Designing a nanobody against glycine cleavage system protein H

Target, protein H from Mycoplasmatota (possibly one domain of it): MKKIIKYLIIEKMTDKDQYWLRMTPEMQDDIGTVGYIQFKNTDKTELKENDEIMALEASKAVLTLKMPLDAKVVEWNKAVITKPALVSSHKDEENWIMIISDINADVFSKLEDF

Starting nanobody: QVQLQESGGGLVQAGDSLRLSCAASGRTSSINVVGWFRQAPGKEREFVAGINLGDDLTHYADFVKGRFTISRDNVKNTVYLQMNSLKPEDTAVYYCAASLSDILPLGEEDYDYWGQGTQVTVSS

Computed backbone of the complex, before any changes:
């Protein structure tokens, strides 16, 4: 099940209470190829809505992505640090930003379907 | 709807400083990004510096990094470009532009409103 909020997709993992966080294909196209990233708030295991998560510089735009909702961080995609262009990839297995958990079920259920 | 007016251009010598102002009027609450572009004679218009008004994220083109500073005054609805250590290569018409985008675009095609431009001439 995939939900959308602003520029981000939240995808529930099969048989786990964990979720992938990734950019939408539209956002990937709008910003172009990502050449630089820096994760933010990596010293925290719990992030609140609007906490900064990733600064990025891409060929068409510059932005800082923010947490779309309250959640715990399970894992950051450390491969993106070495190869920022992975965030722009069409392959879901490599374009994710983080894995999150402990999402409020009512908040998630009210999100728009992707 | 949104009108932008640049000011502060002029003729200066290499090494001098200038401060450009971009005053916004009209329905300014929809503006999320302000950018400065420049166009030298015979060249394409190019990104100089930009600011996202929602989070104060700034970005600078490599050719001005360390010399130019963008800032804002929300009370006056004005964005400034402080230009230090000016070079003859900085001679151009400088344009203020505004975008409704939530992100800081680097291409002029993503800017919705444009000022008339102000001439900056740097003599050697």
């Amino acid at each position: 099940m995939k939900k959308i909020i602003k520029y981000l997709i939240i995808e529930k993992m099969t048989d786990k209470d964990q979720y992938w966080l990734r950019m939408t294909p539209e956002m990937q196209d709008d910003i172009g190829t990502v050449g630089y990233i820096q994760f933010k708030n990596t010293d925290k295991t719990e992030l609140k809505e609007n906490d900064e998560i990733m600064a990025l510089e891409a060929s068409k735009a510059v932005l800082t992505l923010k947490m779309p909702l309250d959640a715990k961080v399970v894992e950051w995609n450390k491969a993106v640090i070495t190869k920022p262009a992975l965030v722009s990839s069409h392959k879901d297995e490599e374009n994710w930003i983080m894995i999150i958990s402990d999402i409020n079920a009512d908040v998630f259920s009210k999100l728009e379907d992707f | 709807q949104v009108q932008l007016q640049e000011s502060g251009g002029g003729l200066v010598q290499a090494g001098d400083s200038l401060r450009l102002s971009c005053a916004a009027s009209g329905r300014t609450s929809s503006i999320n990004v302000v950018g400065w572009f420049r166009q030298a004679p015979g060249k394409e218009r190019e990104f100089v510096a930009g600011i996202n008004l929602g989070d104060d994220l700034t970005h600078y083109a490599d050719f001005v990094k360390g010399r130019f500073t963008i800032s804002r005054d929300n009370v006056k609805n004005t964005v400034y470009l402080q230009m230090n250590s000016l070079k003859p290569e900085d001679t151009a018409v400088y344009y203020c532009a505004a975008s409704l985008s939530d992100i800081l675009p680097l291409g002029e095609e993503d800017y919705d409103y444009w000022g008339q431009g102000t001439q900056v001439t740097v003599s050697s």

The target site comprises strand residues Glu57, Ala58 and Ala61 to Thr64, loop residues Tyr7, Ser59 and Lys60, and helical residues Met27, Asp30 and Ile31. The binder initially meets it with Leu57 and His59 in its CDR2 loop and Ile103, Leu104 and Leu106 in CDR3. Numbering is sequential along each chain and follows no antibody scheme.

All structures and binding outcomes here are computer predictions, not measurements. Each candidate makes substitutions in the parent, the best binder up to that point.

1. Is this binder improved by His59Phe/Ile103Tyr/Leu104Ile? Result: It appears so; predicted binding improves, and the candidate becomes the parent. Tyr103 keeps the packing against target Ala61 and Leu63 and also reaches Met27. Phe59, like histidine, lies against target Glu57 and Val62. Ile104 retains a backbone hydrogen bond to target Val62 but loses the packing there, while binder Asp55 gains a salt bridge to target Lys66. This candidate alone cannot apportion the credit.

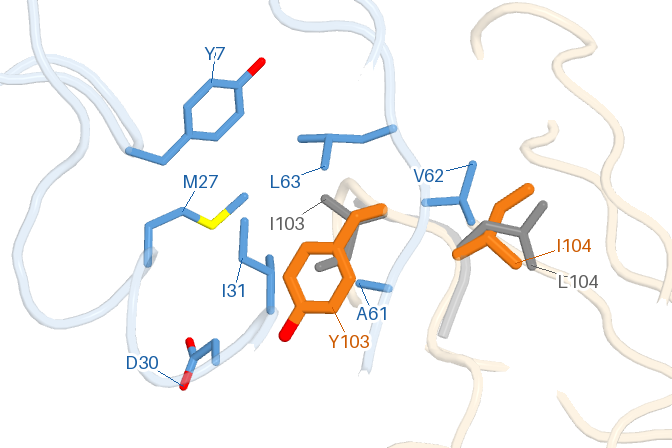
Ile103Tyr/Leu104Ile near target Met27, Ala61, Val62 and Leu63, with old side chains gray, new ones orange and target residues blue. Each close-up shows one of several predicted models, with close polar atoms joined by dashes; only those that persist from model to model count as bonds in the text.

2. How would Leu57Met/Ile104Met/Leu106Ser change the interaction with the target? Result: It is predicted to weaken it greatly. In the parent, Leu57 rests on target Val62 and Leu63, and Leu106 covers target Lys60, Ala61 and Val62. Small, polar serine may leave that surface bare, but the candidate cannot be placed reliably, so its contacts are unknown.

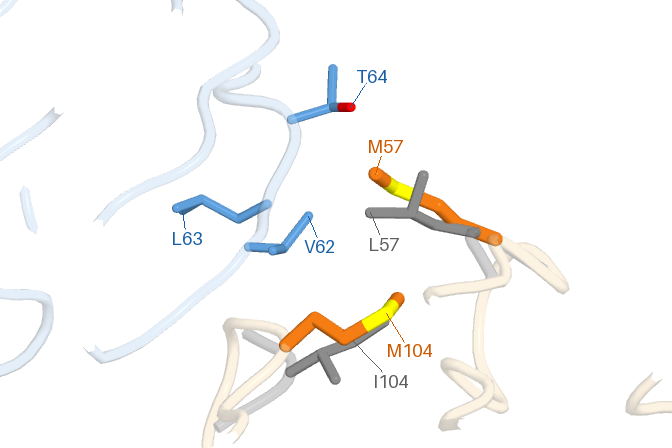
Leu57Met/Ile104Met overlaid on the parent's pose, near target Val62, Leu63 and Thr64.

3. Is Phe59Trp/Asp102His/Tyr103Asn an improvement over the parent? Result: No, it is a large predicted step backward. No dependable binding geometry emerges. Tryptophan enlarges the ring facing target Glu57 and Val62, histidine removes a charge near target Tyr7, and asparagine removes the ring that reaches target Met27. Any of these could contribute.

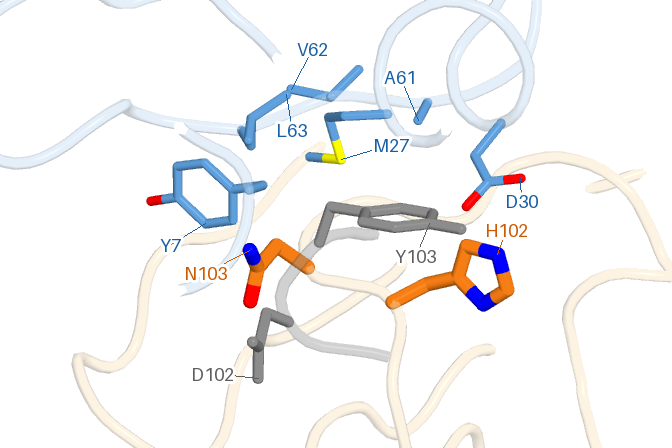
Asp102His/Tyr103Asn overlaid on the parent's pose, near target Tyr7, Met27 and Leu63.

4. Is the binder improved by Leu57Ser/Asp102Phe/Leu106Gln? Result: It appears not; computed binding worsens sharply. Two leucines that flank target Val62 become polar, plausibly costing hydrophobic packing. Phenylalanine also adds bulk where Asp102 only grazes target Tyr7, though the placement is too uncertain to show its effect.

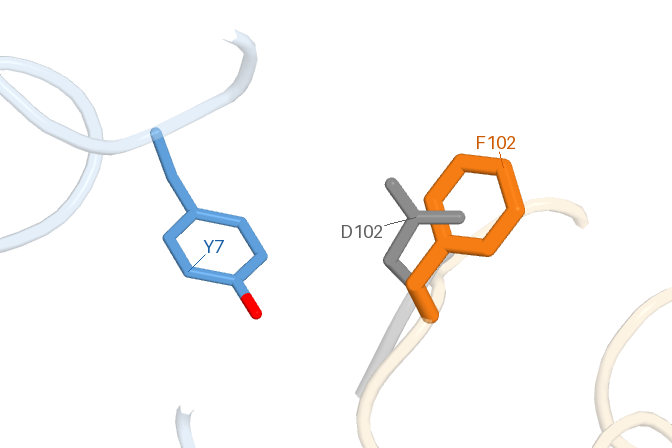
Asp102Phe overlaid on the parent's pose, near target Tyr7.

5. How would Tyr103Asn alone change the interaction? Result: It is expected to weaken it. Asn103 still contacts target Ala61 and Leu63 but no longer reaches Met27. Aromatic rings pack well against methionine, and a short polar amide is probably a poor replacement on this nonpolar patch.

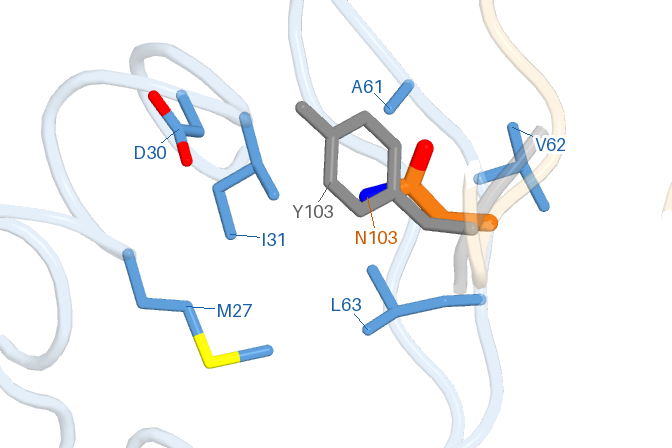
Tyr103Asn near target Met27, Ala61 and Leu63.

6. Is Gly107Glu an improvement over the parent? Result: Yes, a predicted improvement, and Glu107 is carried forward. Glycine only brushes target Lys60, whereas glutamate packs against it. The added surface probably helps, and opposite charges may contribute, although no salt bridge appears.

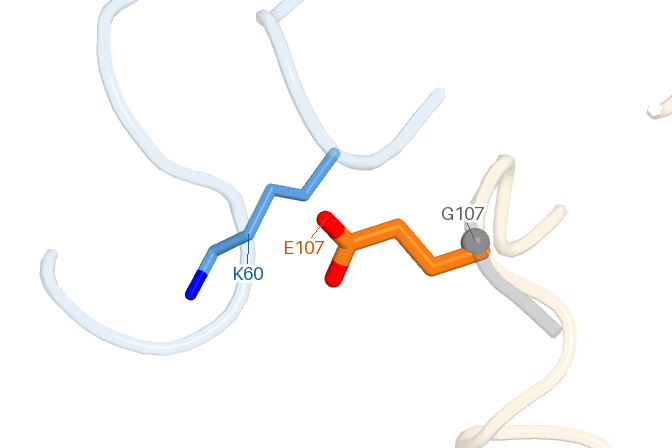
Gly107Glu near target Lys60.

7. Is the binder improved by Asp55Asn/Phe59Ile/Ile104Trp? Result: It appears not; modelled binding is much worse. The candidate loses the charge that pairs with target Lys66 and the ring beside target Glu57. It also puts a bulky side chain where the binder's backbone bonds to target Val62. Without a trustworthy structure, these remain possible causes.

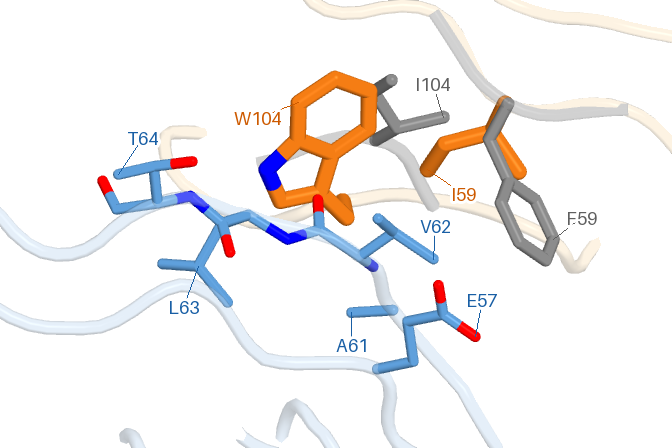
Phe59Ile/Ile104Trp overlaid on the parent's pose, near target Glu57 and Val62.

8. How would Phe59His/Tyr103Phe/Asp110Gly change the interaction? Result: It is predicted to weaken it. His59 keeps contact with target Val62 but loses Glu57. Phe103 adds target Asp30 and Ile31 to tyrosine's contacts, and binder position 110 has no lasting contact either way. The loss at 59 may outweigh the wider packing at 103, but the effects are not separated.

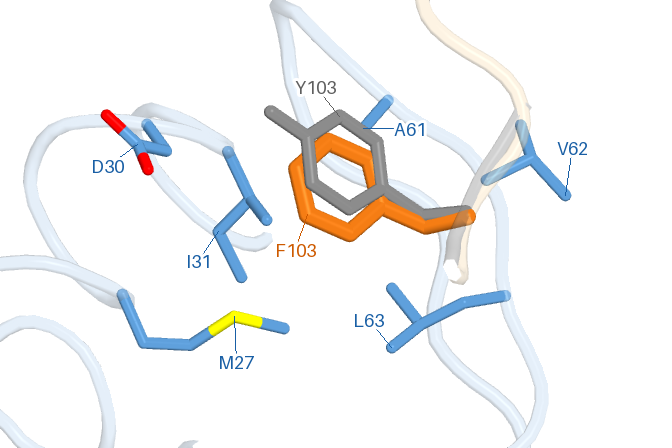
Tyr103Phe near target Met27, Asp30, Ile31 and Leu63.

9. Is Phe59Leu an improvement over the parent? Result: No, predicted binding takes a large step backward. Leucine is still hydrophobic, yet the candidate finds no convincing position on the target. This suggests that packing against target Glu57 and Val62 depends on the size or flat shape of the Phe59 ring.

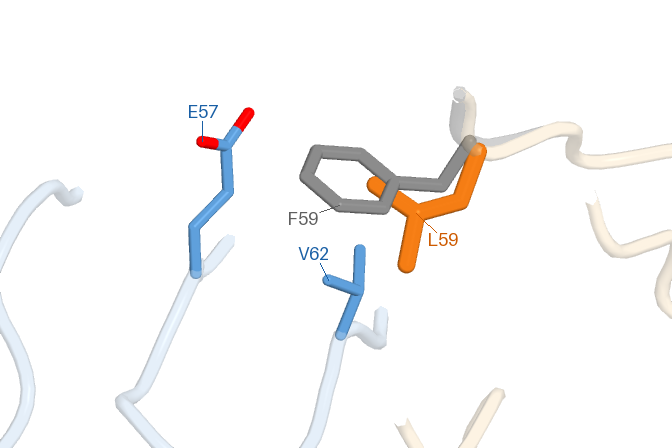
Phe59Leu overlaid on the parent's pose, near target Glu57 and Val62.

10. Is the binder improved by Phe59Ile? Result: It appears not; computed binding falls steeply. The new contacts cannot be assigned. Like leucine, isoleucine offers a branched chain in place of a ring, reinforcing the inference that hydrophobicity alone is insufficient beside target Glu57 and Val62.

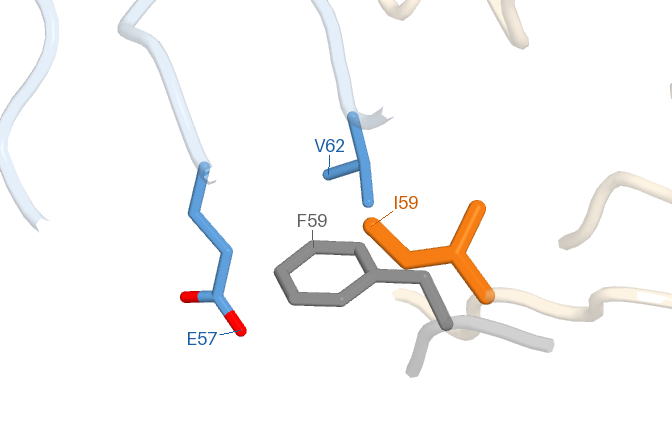
Phe59Ile near target Glu57 and Val62.

11. How would Asp55Glu change the interaction? Result: It is expected to weaken it greatly. The charge is unchanged, but the salt bridge to target Lys66 disappears, leaving Glu55 only glancing contact with target Thr64 and Lys66. Binder Leu57 also loses its packing against target Val62. One extra methylene group may therefore disturb how CDR2 sits.

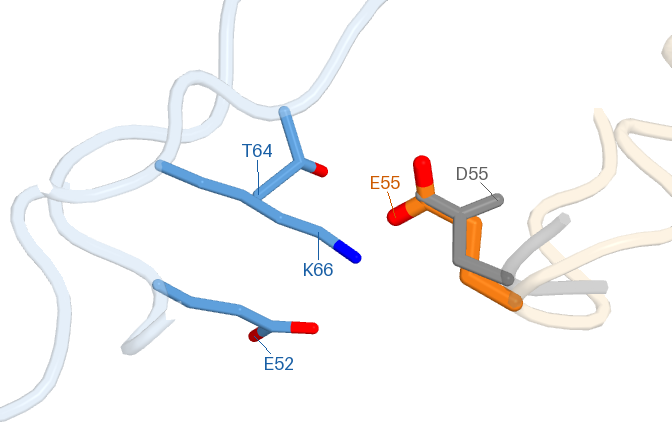
Asp55Glu near target Glu52, Thr64 and Lys66.

12. Is Phe59His/Asp102Pro/Leu106Pro an improvement over the parent? Result: No, it is a major predicted setback. In this parent, Asp102 lies against target Tyr7, and Leu106 shares a backbone hydrogen bond with target Lys60. Proline restricts the backbone and lacks an amide hydrogen, so two could distort CDR3, on top of losing Phe59. The structure is too uncertain to confirm this.

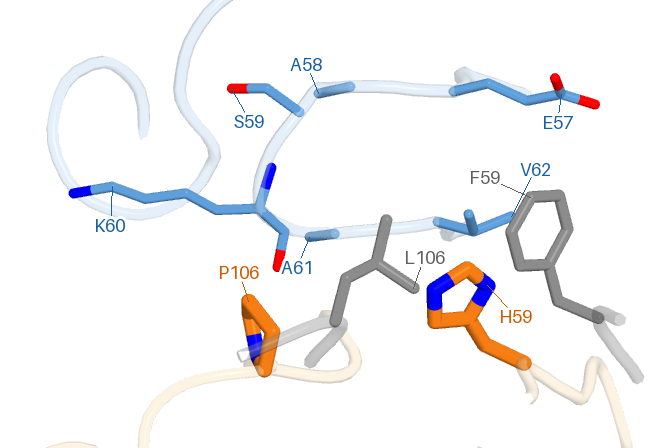
Phe59His/Leu106Pro near target Glu57, Lys60 and Val62.

13. Is the binder improved by Asp55Tyr/Phe59Asn/Asp102Glu? Result: It appears not; predicted binding is far worse. The charge facing target Lys66 and the ring facing target Val62 both go, while the acid beside target Tyr7 lengthens. No reliable pose results, though the single substitutions at binder positions 55 and 59 make both likely contributors.

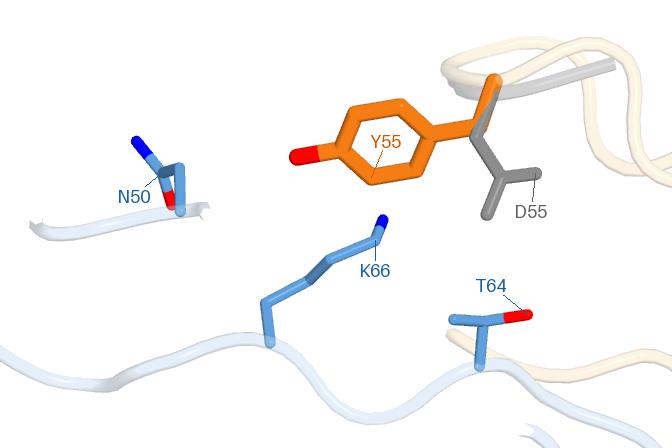
Asp55Tyr overlaid on the parent's pose, near target Asn50, Thr64 and Lys66.

14. How would Asp55Ser/Phe59Ile/Leu106Ile change the interaction? Result: It would greatly weaken modelled binding. The interface is unresolved, and Phe59Ile already causes a large loss alone. Little can thus be inferred about removing the charge near target Lys66 or changing the branching beside target Lys60 to Val62.

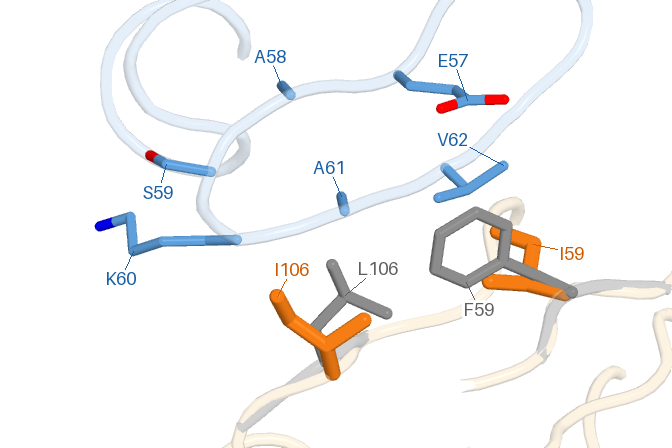
Phe59Ile/Leu106Ile overlaid on the parent's pose, near target Glu57, Lys60 and Val62.

15. Is Asp102Asn/Pro105Leu/Leu106Ile an improvement over the parent? Result: No, it is a long step backward in computed binding. Binder Pro105 scarcely meets target Lys60, but replacing it may loosen the loop. Isoleucine may fit target Lys60 to Val62 less well, and asparagine neutralizes the acid beside target Tyr7. With no credible placement, contacts cannot settle the cause.

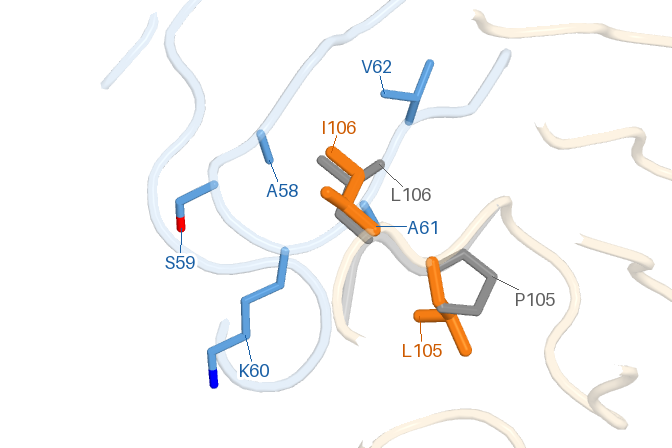
Pro105Leu/Leu106Ile near target Lys60, Ala61 and Val62.

16. Is the binder improved by Tyr103Ile? Result: It appears not; predicted binding worsens. Restoring the starting residue preserves packing against target Ala61 and Leu63 but loses Met27, just as asparagine does. Since polar and nonpolar replacements share this loss, the ring's reach probably matters.

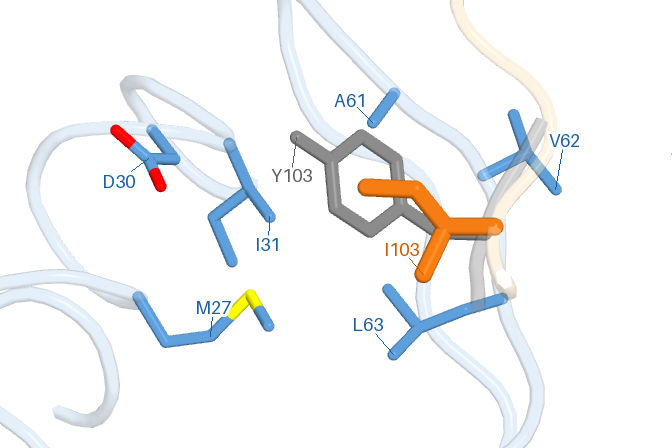
Tyr103Ile near target Met27, Ala61 and Leu63.

17. How would Asp55Ser/Tyr103Leu/Glu107Gly change the interaction? Result: It is predicted to weaken it severely. The candidate gives up the acids facing target Lys66 and Lys60 and the ring reaching target Met27. Each position is sensitive when changed alone, so the losses may accumulate, although the new contacts are undetermined.

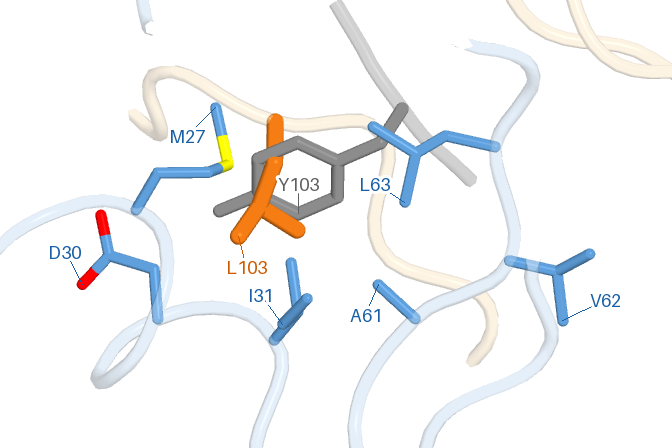
Tyr103Leu overlaid on the parent's pose, near target Met27, Ala61 and Leu63.

18. Is Tyr103Phe/Ile104Leu/Pro105Arg an improvement over the parent? Result: Yes, a predicted improvement, and all three substitutions are carried forward. Where proline only skims target Lys60, Arg105 forms a salt bridge with target Asp30, hydrogen bonds to that residue's backbone and rests against target Ala61. Phe103 keeps target Met27 and Leu63, gains Tyr7 and Ile31, and leaves Ala61. Leu104 preserves the backbone bond to target Val62, while binder Asp55 loses its salt bridge. Arginine is a plausible source of the gain, but is not tested alone.

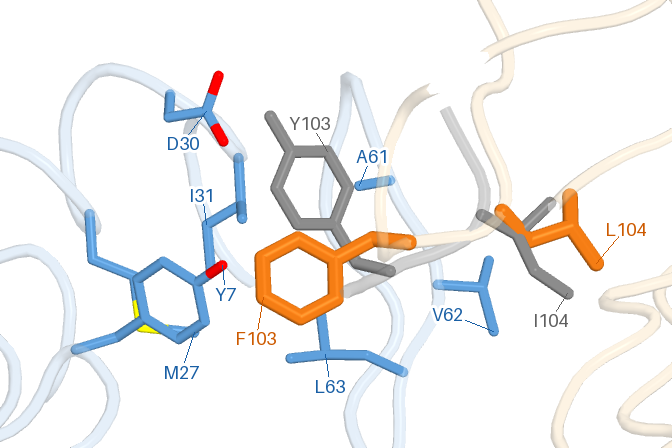
Tyr103Phe/Ile104Leu near target Tyr7, Met27, Ile31, Val62 and Leu63.

19. Is the binder improved by Leu104Asn/Arg105Thr/Asp110Gln? Result: It appears not; modelled binding drops sharply. Threonine lacks the length and charge with which Arg105 engages target Asp30. Asparagine may unsettle the backbone pairing with target Val62, whereas binder Asp110 has only marginal contact with target Lys60 to lose. No firm pose is available to check these explanations.

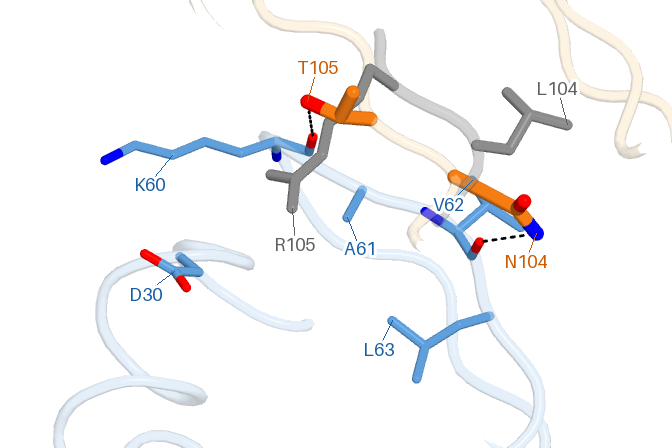
Leu104Asn/Arg105Thr overlaid on the parent's pose, near target Asp30, Ala61 and Val62.

The best design overall is candidate 18: QVQLQESGGGLVQAGDSLRLSCAASGRTSSINVVGWFRQAPGKEREFVAGINLGDDLTFYADFVKGRFTISRDNVKNTVYLQMNSLKPEDTAVYYCAASLSDFLRLEEEDYDYWGQGTQVTVSS

It differs from the start by His59Phe/Ile103Phe/Pro105Arg/Gly107Glu, with position 104 back at leucine. Its predicted binding is far better than the starting design's, and its interface is modelled with confidence.

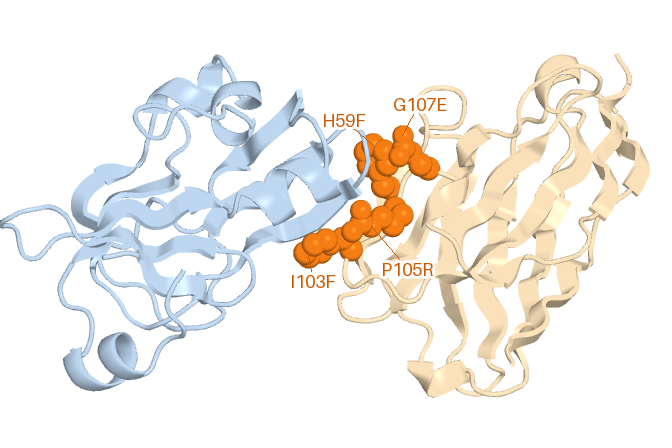
The final complex, with the target pale blue, the binder pale orange and side chains that differ from the start as orange spheres.

The predictions favor a binder whose backbone at 104 and 106 hydrogen bonds to target Val62 and Lys60, with nonpolar packing around those bonds. Binder Leu57 and Leu106 supply such packing, though they are changed only in combinations, and both leucine and isoleucine appear at 104 in improved designs. Phenylalanine is preferred at binder position 59, against target Glu57 and Val62, and position 103 favors an aromatic ring that reaches target Met27. Around this core, the best design sets Arg105 against target Asp30 and Glu107 against target Lys60, while its Asp102 hydrogen bonds to target Tyr7.

The predictions argue against leucine or isoleucine at binder position 59 and smaller, nonaromatic residues at 103. They also favor aspartate over glutamate at 55, even though the best design lacks that salt bridge. With less certainty, because the evidence comes from combined substitutions, they discourage polar replacements for the interface leucines and new prolines at 102 and 106.